Engineer: The target is a hydrogenase maturation protease from Nitrososphaerota, possibly just one domain of it: MSWREELEKLLAGIPEGGEIVFIGIGNPLRGDDGIGVWIAERLKSAIRRDDVEVFPIGDRVDLLPRILREREPRLIIFFDAADFGGEAGEVKLMPASEASGKTVSTHDIPIELMLKISGVGAPAYVISVQAASIAFGEKLSQRVLKAGEKILEFLAEKLSADRS

The starting binder is a nanobody: QVQLVESGGGLVQAGGSLRLSCAASGFISRKALMHWYRQAPGKEREWVAAILTSDGNTHYADSVKGRFTISRDNAKNTVYLQMNSLKPEDTAVYYCNVLQLNDDDLLDRYWGQGTQVTVSA

Computed backbone of the complex, before any changes:
């Protein structure tokens, strides 16, 4: 099953009016580790729905409790760079509990634990992009950037009632 | 204010065991994460294990699963790291860390000074 098919199923499972929270994590100064923030920033600009919130938090995972404490999201989706042994730019959608050992981000606490300390019981998933390089000072690699564009285009289309 | 003091480090042969302790003073929230981190020479600090104070659930880095066990004594406000089947690759300074919410819903993070663990071949 493709990541698009899986994501479409998750989005379709949200009750009408249910809130979705998207969170971009990673370090924009470390090559492909910036892809999560890159996607979140652009998605935030593209979406005009009261039931969708997008937070490009970078490496500030300490903000998660504040962001989530007064919300009742029905779904939480993270954007992150990973190393799951794939080709550069390969995209996987996985539960947050399965993603914790594969992130290349320098945040030092598993996303699953941050969610537990925040008191949030909503399902949480990570859209992971296979990184090619995370060297300091590098830009996003071509393959990773293309993957980010595909993710952004898909989500902007699926979450916008009026894409044009 | 939270202060953390680690102890129990030392020199041990490969295959051996050590138990680290971290004594916490000050207020520890019922919704805190108490962690162990380690840093080998020339390497970035890495997360090793965590325990959630609210329910005692434990989490481990893949590199230590099955060999290390984190536990907590609520009465003494002490966190332990039982390290078994030690390898030379486990050689590092081990740090205790507490992460908890303050009254403003910001995360306060507290670090200990660290304890050296050296595993000889």
């Amino acid at each position: 099953m493709s990541w698009r098919e899986e994501l479409e199923k998750l989005l379709a499972g949200i009750p009408e009016g249910g809130e979705i929270v998207f969170i971009g994590i990673g370090n924009p100064l470390r090559g492909d580790d910036g892809i999560g923030v890159w996607i979140a920033e652009r998605l935030k600009s593209a979406i005009r729905r009261d039931d969708v919130e997008v937070f490009p938090i970078g490496d500030r995972v300490d903000l998660l409790p504040r962001i989530l404490r007064e919300r009742e999201p029905r779904l939480i989706i993270f954007f992150d760079a990973a190393d799951f042994g794939g080709e550069a730019g390969e995209v996987k959608l996985m539960p947050a509990s399965e993603a914790s050992g594969k992130t290349v981000s320098t945040h030092d606490i598993p996303i699953e634990l941050m969610l537990k300390i925040s008191g949030v019981g909503a399902p949480a998933y990570v859209i992971s992009v296979q990184a090619a390089s995370i060297a300091f000072g590098e830009k996003l690699s071509q393959r990773v950037l293309k993957a980010g564009e595909k993710i952004l285009e898909f989500l902007a289309e699926k979450l916008s009632a009026d894409r044009s | 204010q939270v202060q953390l003091v680690e102890s129990g480090g030392g020199l041990v042969q490969a295959g051996g065991s050590l138990r680290l302790s971290c004594a916490a003073s000050g207020f520890i929230s019922r919704k805190a994460l108490m962690h162990w981190y380690r840093q080998a020479p020339g390497k970035e600090r890495e997360w090793v294990a965590a325990i959630l104070t609210s329910d005692g659930n434990t989490h481990y880095a893949d590199s230590v699963k099955g060999r290390f066990t984190i536990s907590r004594d609520n009465a003494k406000n002490t966190v332990y790291l039982q390290m078994n089947s030690l390898k030379p690759e486990d050689t590092a300074v081990y740090y205790c860390n507490v992460l908890q919410l303050n009254d403003d819903d910001l995360l306060d993070r507290y670090w200990g000074q660290g304890t050296q663990v050296t595993v000889s071949a």

Numbering runs sequentially along each chain, with no antibody scheme. What does the site look like?

Analyst: The target offers hydrophobic side chains, including P65, I109, P110, L113, M114 and I117, among charged ones such as D62, R66, R69, D108 and K116. The nanobody meets them with all three CDRs and some framework. Every structure and outcome here is computed, with effects judged by comparing modelled interfaces, and nothing is measured. Each candidate is compared with the reference, the best design so far.

Engineer: Assume H to Y at position 35 is introduced. Is binding predicted to drop?

Analyst: No, it's predicted to stay level. This CDR1 residue rests against the target's I109 with either ring. The binder's L99 and L107 gain hydrophobic contacts while its L33 loses one, a rearrangement with no net benefit. H35 stays.

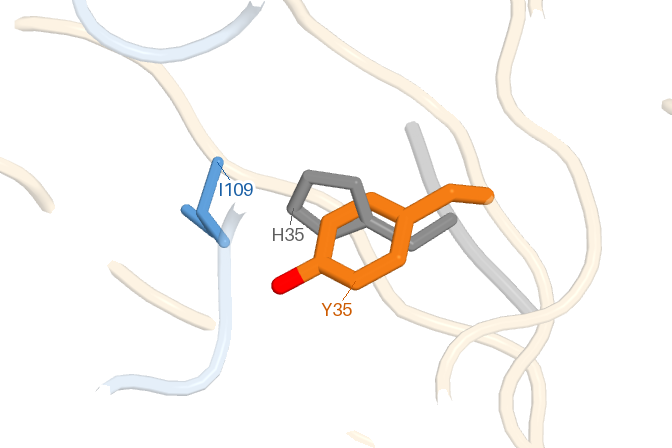
H to Y at position 35 beside the target's I109, with the old side chain gray, the new one orange and target residues blue. Throughout, dashed lines are the polar contacts of just the one model drawn; the discussion ignores those that don't recur across predictions.

Engineer: Is predicted binding impaired by L to I at position 107?

Analyst: No, it's preserved in the model. In CDR3, leucine lies against the target's D62 and P65, and isoleucine keeps only D62. That loss seems tolerable, but nothing is gained, so L107 remains.

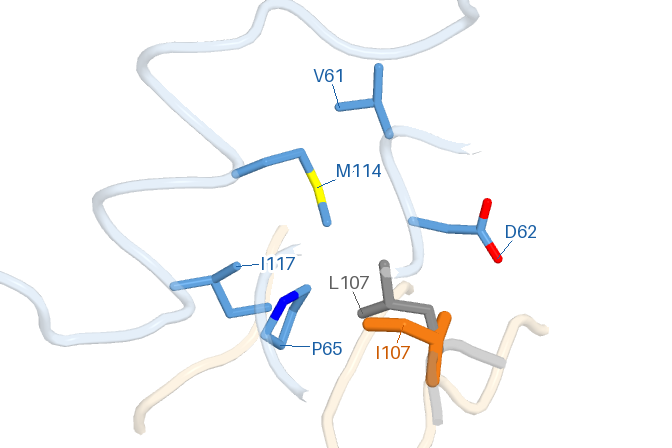
L to I at position 107, with the target's V61, D62, P65, M114 and I117.

Engineer: Quick question: does L to F at position 101 improve predicted binding?

Analyst: No, it's predicted to bind worse. Leucine in CDR3 touches the target's P65, whereas the phenylalanine candidate has no reliable bound structure. The rigid ring may be too bulky, though there are no contacts to confirm that. We keep L101.

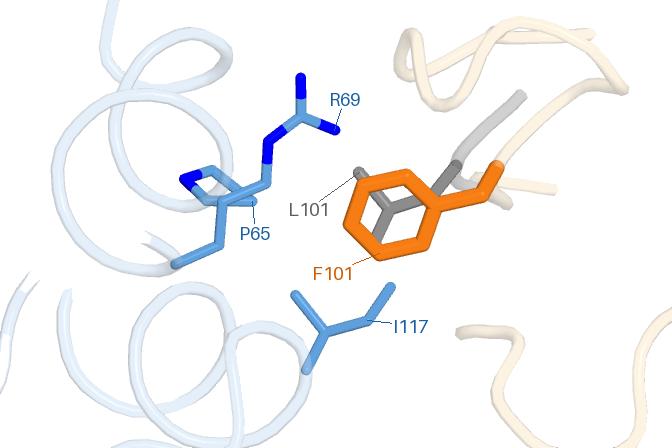
L to F at position 101, with the target's P65, R69 and I117.

Engineer: Suppose we have R to E at position 109. Is binding expected to fall?

Analyst: Yes, it's predicted to fall. The binder's CDR3 arginine forms a salt bridge with the target's D108. With glutamate, the complex cannot be modelled with confidence, plausibly because two negative charges would face each other. Arginine stays.

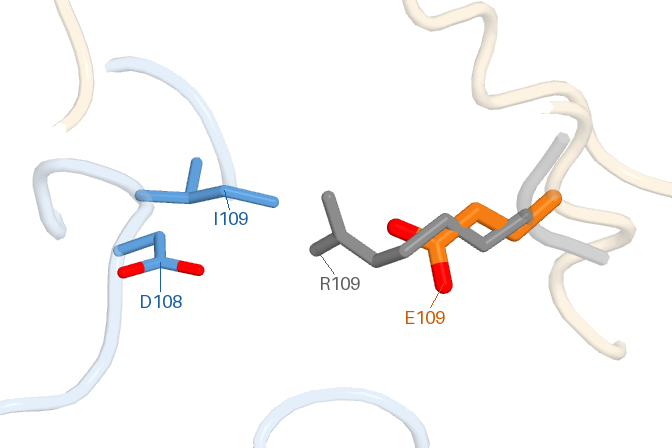
R to E at position 109, with the target's D108 and I109.

Engineer: Is modelled binding harmed by A to N at position 50?

Analyst: Yes, the prediction is weaker binding. This CDR2 alanine just grazes the target's L113, and asparagine leaves the binder's placement uncertain. A larger, polar group probably fits poorly beside that leucine. A50 is retained.

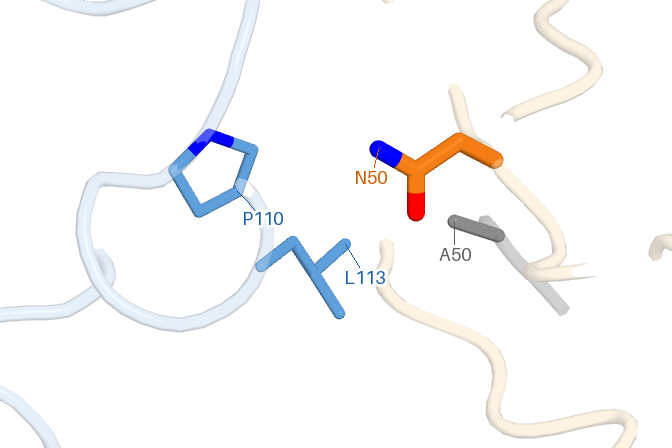
A to N at position 50, with the target's P110 and L113.

Engineer: Does K to N at position 31 make the binder bind better in the model?

Analyst: Yes, predicted binding goes up. In CDR1, lysine hardly reaches the target's I117, while the shorter, neutral asparagine settles against it. The binder's L99 shifts from the target's I109 to I117, and its L101 reaches R69, although its Y37 loses a hydrogen bond to the D108 backbone. The closer fit around I117 may explain the gain. This becomes the reference.

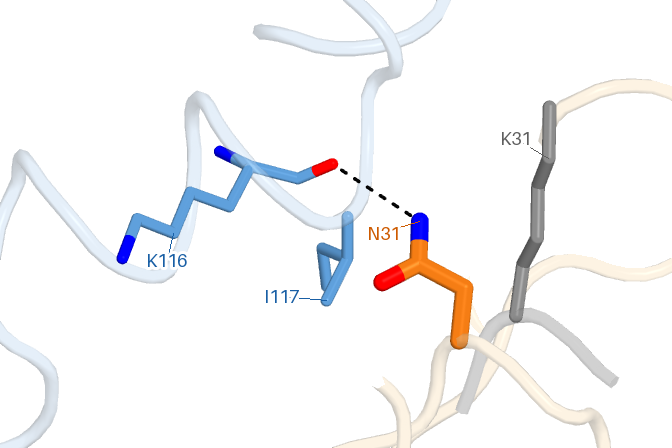
K to N at position 31, with the target's K116 and I117.

Engineer: Assume R to L at position 109. Is binding predicted to drop?

Analyst: No, it's expected to hold steady. In this reference the arginine only brushes the target's I109, as does leucine. The binder's D105 trades contact with the target's R69 for P65 and a backbone hydrogen bond with R66. Taken with the glutamate result, this suggests that avoiding negative charge matters more than keeping a positive one. The reference is unchanged.

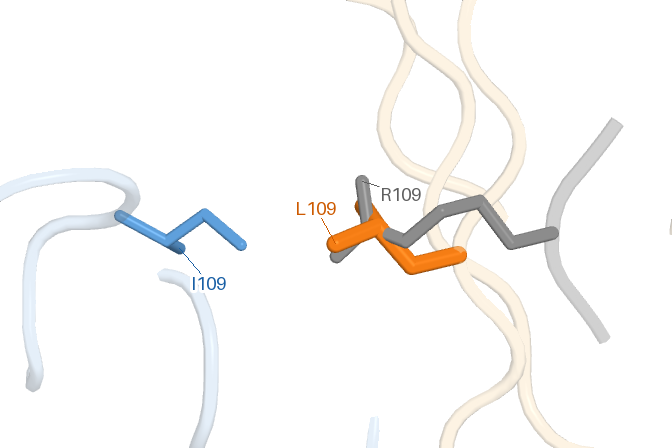
R to L at position 109, with the target's I109.

Engineer: Is predicted binding impaired by N to D at position 31?

Analyst: Yes, it's impaired in the model. Aspartate largely lets go of the target's I117. The two side chains are nearly the same shape, so the likely cause is the added charge or the loss of the amide's hydrogen bond donor. N31 stays.

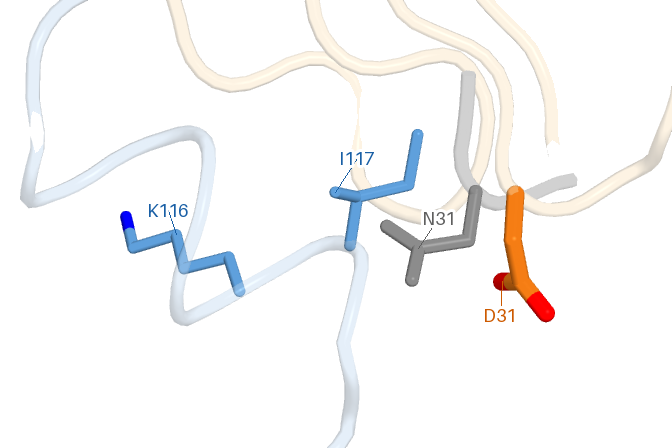
N to D at position 31, with the target's K116 and I117.

Engineer: Does N to S at position 57 help predicted binding?

Analyst: Yes, it's predicted to rise. This CDR2 asparagine has no stable contact, and serine only skims the target's K116, so local contacts don't explain the gain. In CDR3, the binder's D105 gains contact and a backbone hydrogen bond with the target's R66, and its L106 meets L63, while its L101 leaves R69. The effect may be indirect. S57 joins the reference.

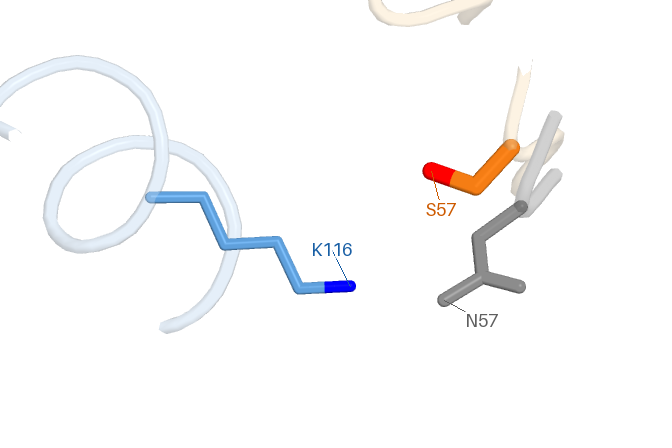
N to S at position 57, with the target's K116.

Engineer: Say N to L at position 31 is introduced. Is binding expected to weaken?

Analyst: Yes, it's predicted to weaken. The asparagine now both touches the target's I117 and hydrogen bonds to its backbone. Leucine's side chain cannot make that bond and only grazes I117 and R69. Since lysine and aspartate also fare worse, a compact, neutral, polar residue seems to suit this spot. We keep N31.

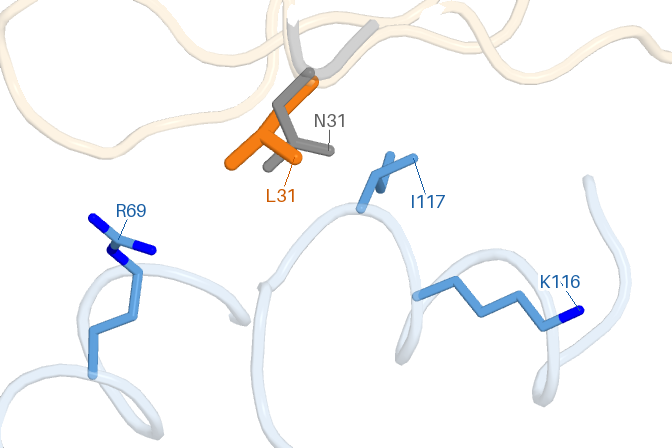
N to L at position 31, with the target's R69, K116 and I117.

Engineer: Is modelled binding hurt by L to D at position 52 together with L to M at position 99?

Analyst: Not at all; it's predicted to be enhanced. In CDR2, leucine merely leans on the target's K116, whereas aspartate forms a salt bridge with it, and the binder's D55 does too. In CDR3, the flexible methionine contacts the target's I109 where leucine contacted M114. The binder's W47 gains contacts, its N31 releases I117, and its L33 leaves L113. Charge pairing is a plausible explanation, but neither mutation is tested alone, so neither gets the credit. Both enter the reference.

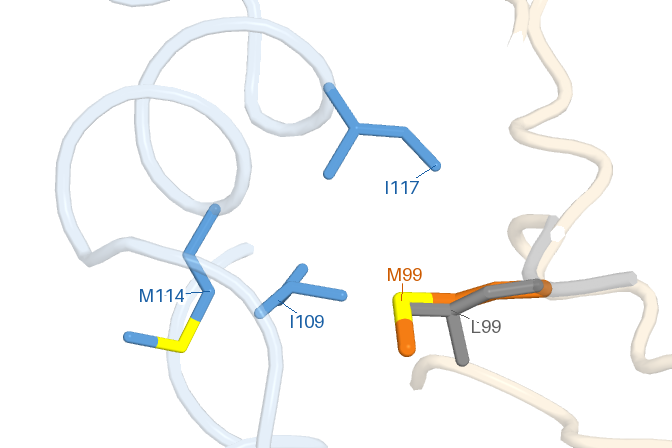
L to M at position 99, with the target's I109, M114 and I117.

Engineer: Do D to S at position 104 and L to G at position 106 together improve predicted binding?

Analyst: No, the candidate is expected to bind worse. In CDR3, S104 adds a hydrogen bond to the target's R66, involving backbone, where aspartate had little contact. But glycine gives up leucine's packing against the target's L63 and R66, and the binder's L107 loses its backbone hydrogen bond with D62. Lost packing and a floppier loop could be responsible, though this pair alone can't settle it. Neither is kept.

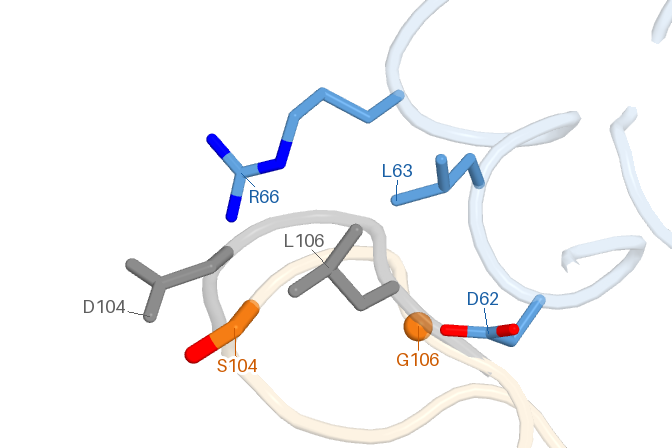
L to G at position 106 and D to S at position 104, with the target's D62, L63 and R66.

Engineer: Assume A to S at position 32. Is binding predicted to drop?

Analyst: No, it's predicted to stay about the same. Both small side chains make only glancing contact from CDR1 with the target's I117, and the hydroxyl finds no evident partner. A32 remains.

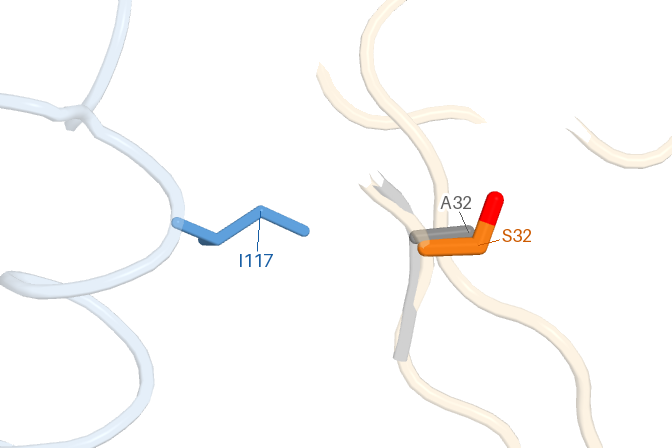
A to S at position 32, with the target's I117.

Engineer: Is predicted binding impaired by H to F at position 59?

Analyst: No, it's enhanced in the model. This CDR2 histidine touches only the target's L113, while phenylalanine spans E112, L113 and K116. The more hydrophobic ring probably covers the leucine and the aliphatic stems of its charged neighbours better. The binder's L33 also regains L113, and its Y37 hydrogen bonds to the D108 backbone again, although its H35 and W47 lose contacts. This is the new reference.

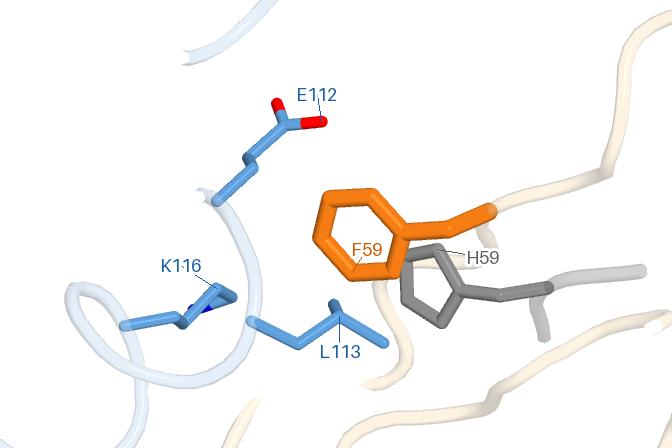
H to F at position 59, with the target's E112, L113 and K116.

Engineer: Does D to S at position 104, by itself, improve predicted binding?

Analyst: No, modelled binding barely moves. Either residue only brushes the target's R66. That points to glycine at position 106 as the problem in the earlier pair, although the reference has changed since then. D104 stays.

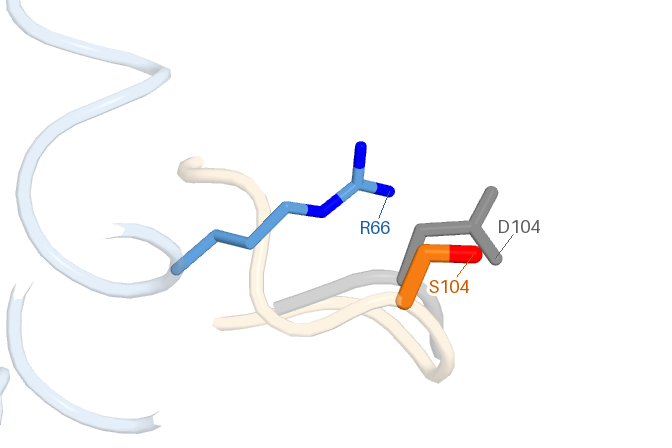
D to S at position 104, with the target's R66.

Engineer: Which design is best overall?

Analyst: The one carrying N31, D52, S57, F59 and M99. It is predicted to bind far better than the start, with moderate confidence in the modelled interface. Its sequence is: QVQLVESGGGLVQAGGSLRLSCAASGFISRNALMHWYRQAPGKEREWVAAIDTSDGSTFYADSVKGRFTISRDNAKNTVYLQMNSLKPEDTAVYYCNVMQLNDDDLLDRYWGQGTQVTVSA

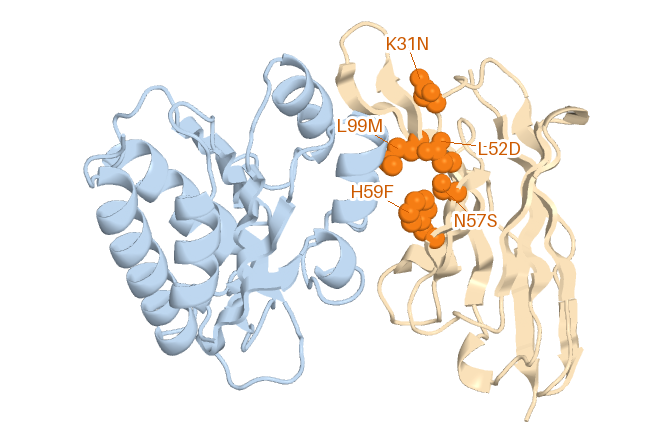
The final complex, with the target pale blue, the binder pale orange and side chains that differ from the start as orange spheres.

Engineer: So what does this target want from a binder?

Analyst: The predictions favor hydrophobic coverage with complementary charges around it. The binder's L33, W47, A50 and F59 cover the target's L113, and its M99, L101 and L107 gather around I117, with L106 against L63 and R66. The binder's D52 and D55 pair with the target's K116, and its D105 with R69. The target's D108 takes a backbone hydrogen bond from the binder's Y37 and salt bridges from its R45 and R109, though leucine is tolerated at 109.

They also favor phenylalanine at binder position 59, serine at 57 and asparagine at 31, although the asparagine's advantage comes from earlier references and its contact fades later. They disfavor negative charge at 109, lysine, aspartate or leucine at 31, asparagine in place of the small alanine at 50, phenylalanine at 101 and, probably, glycine at 106.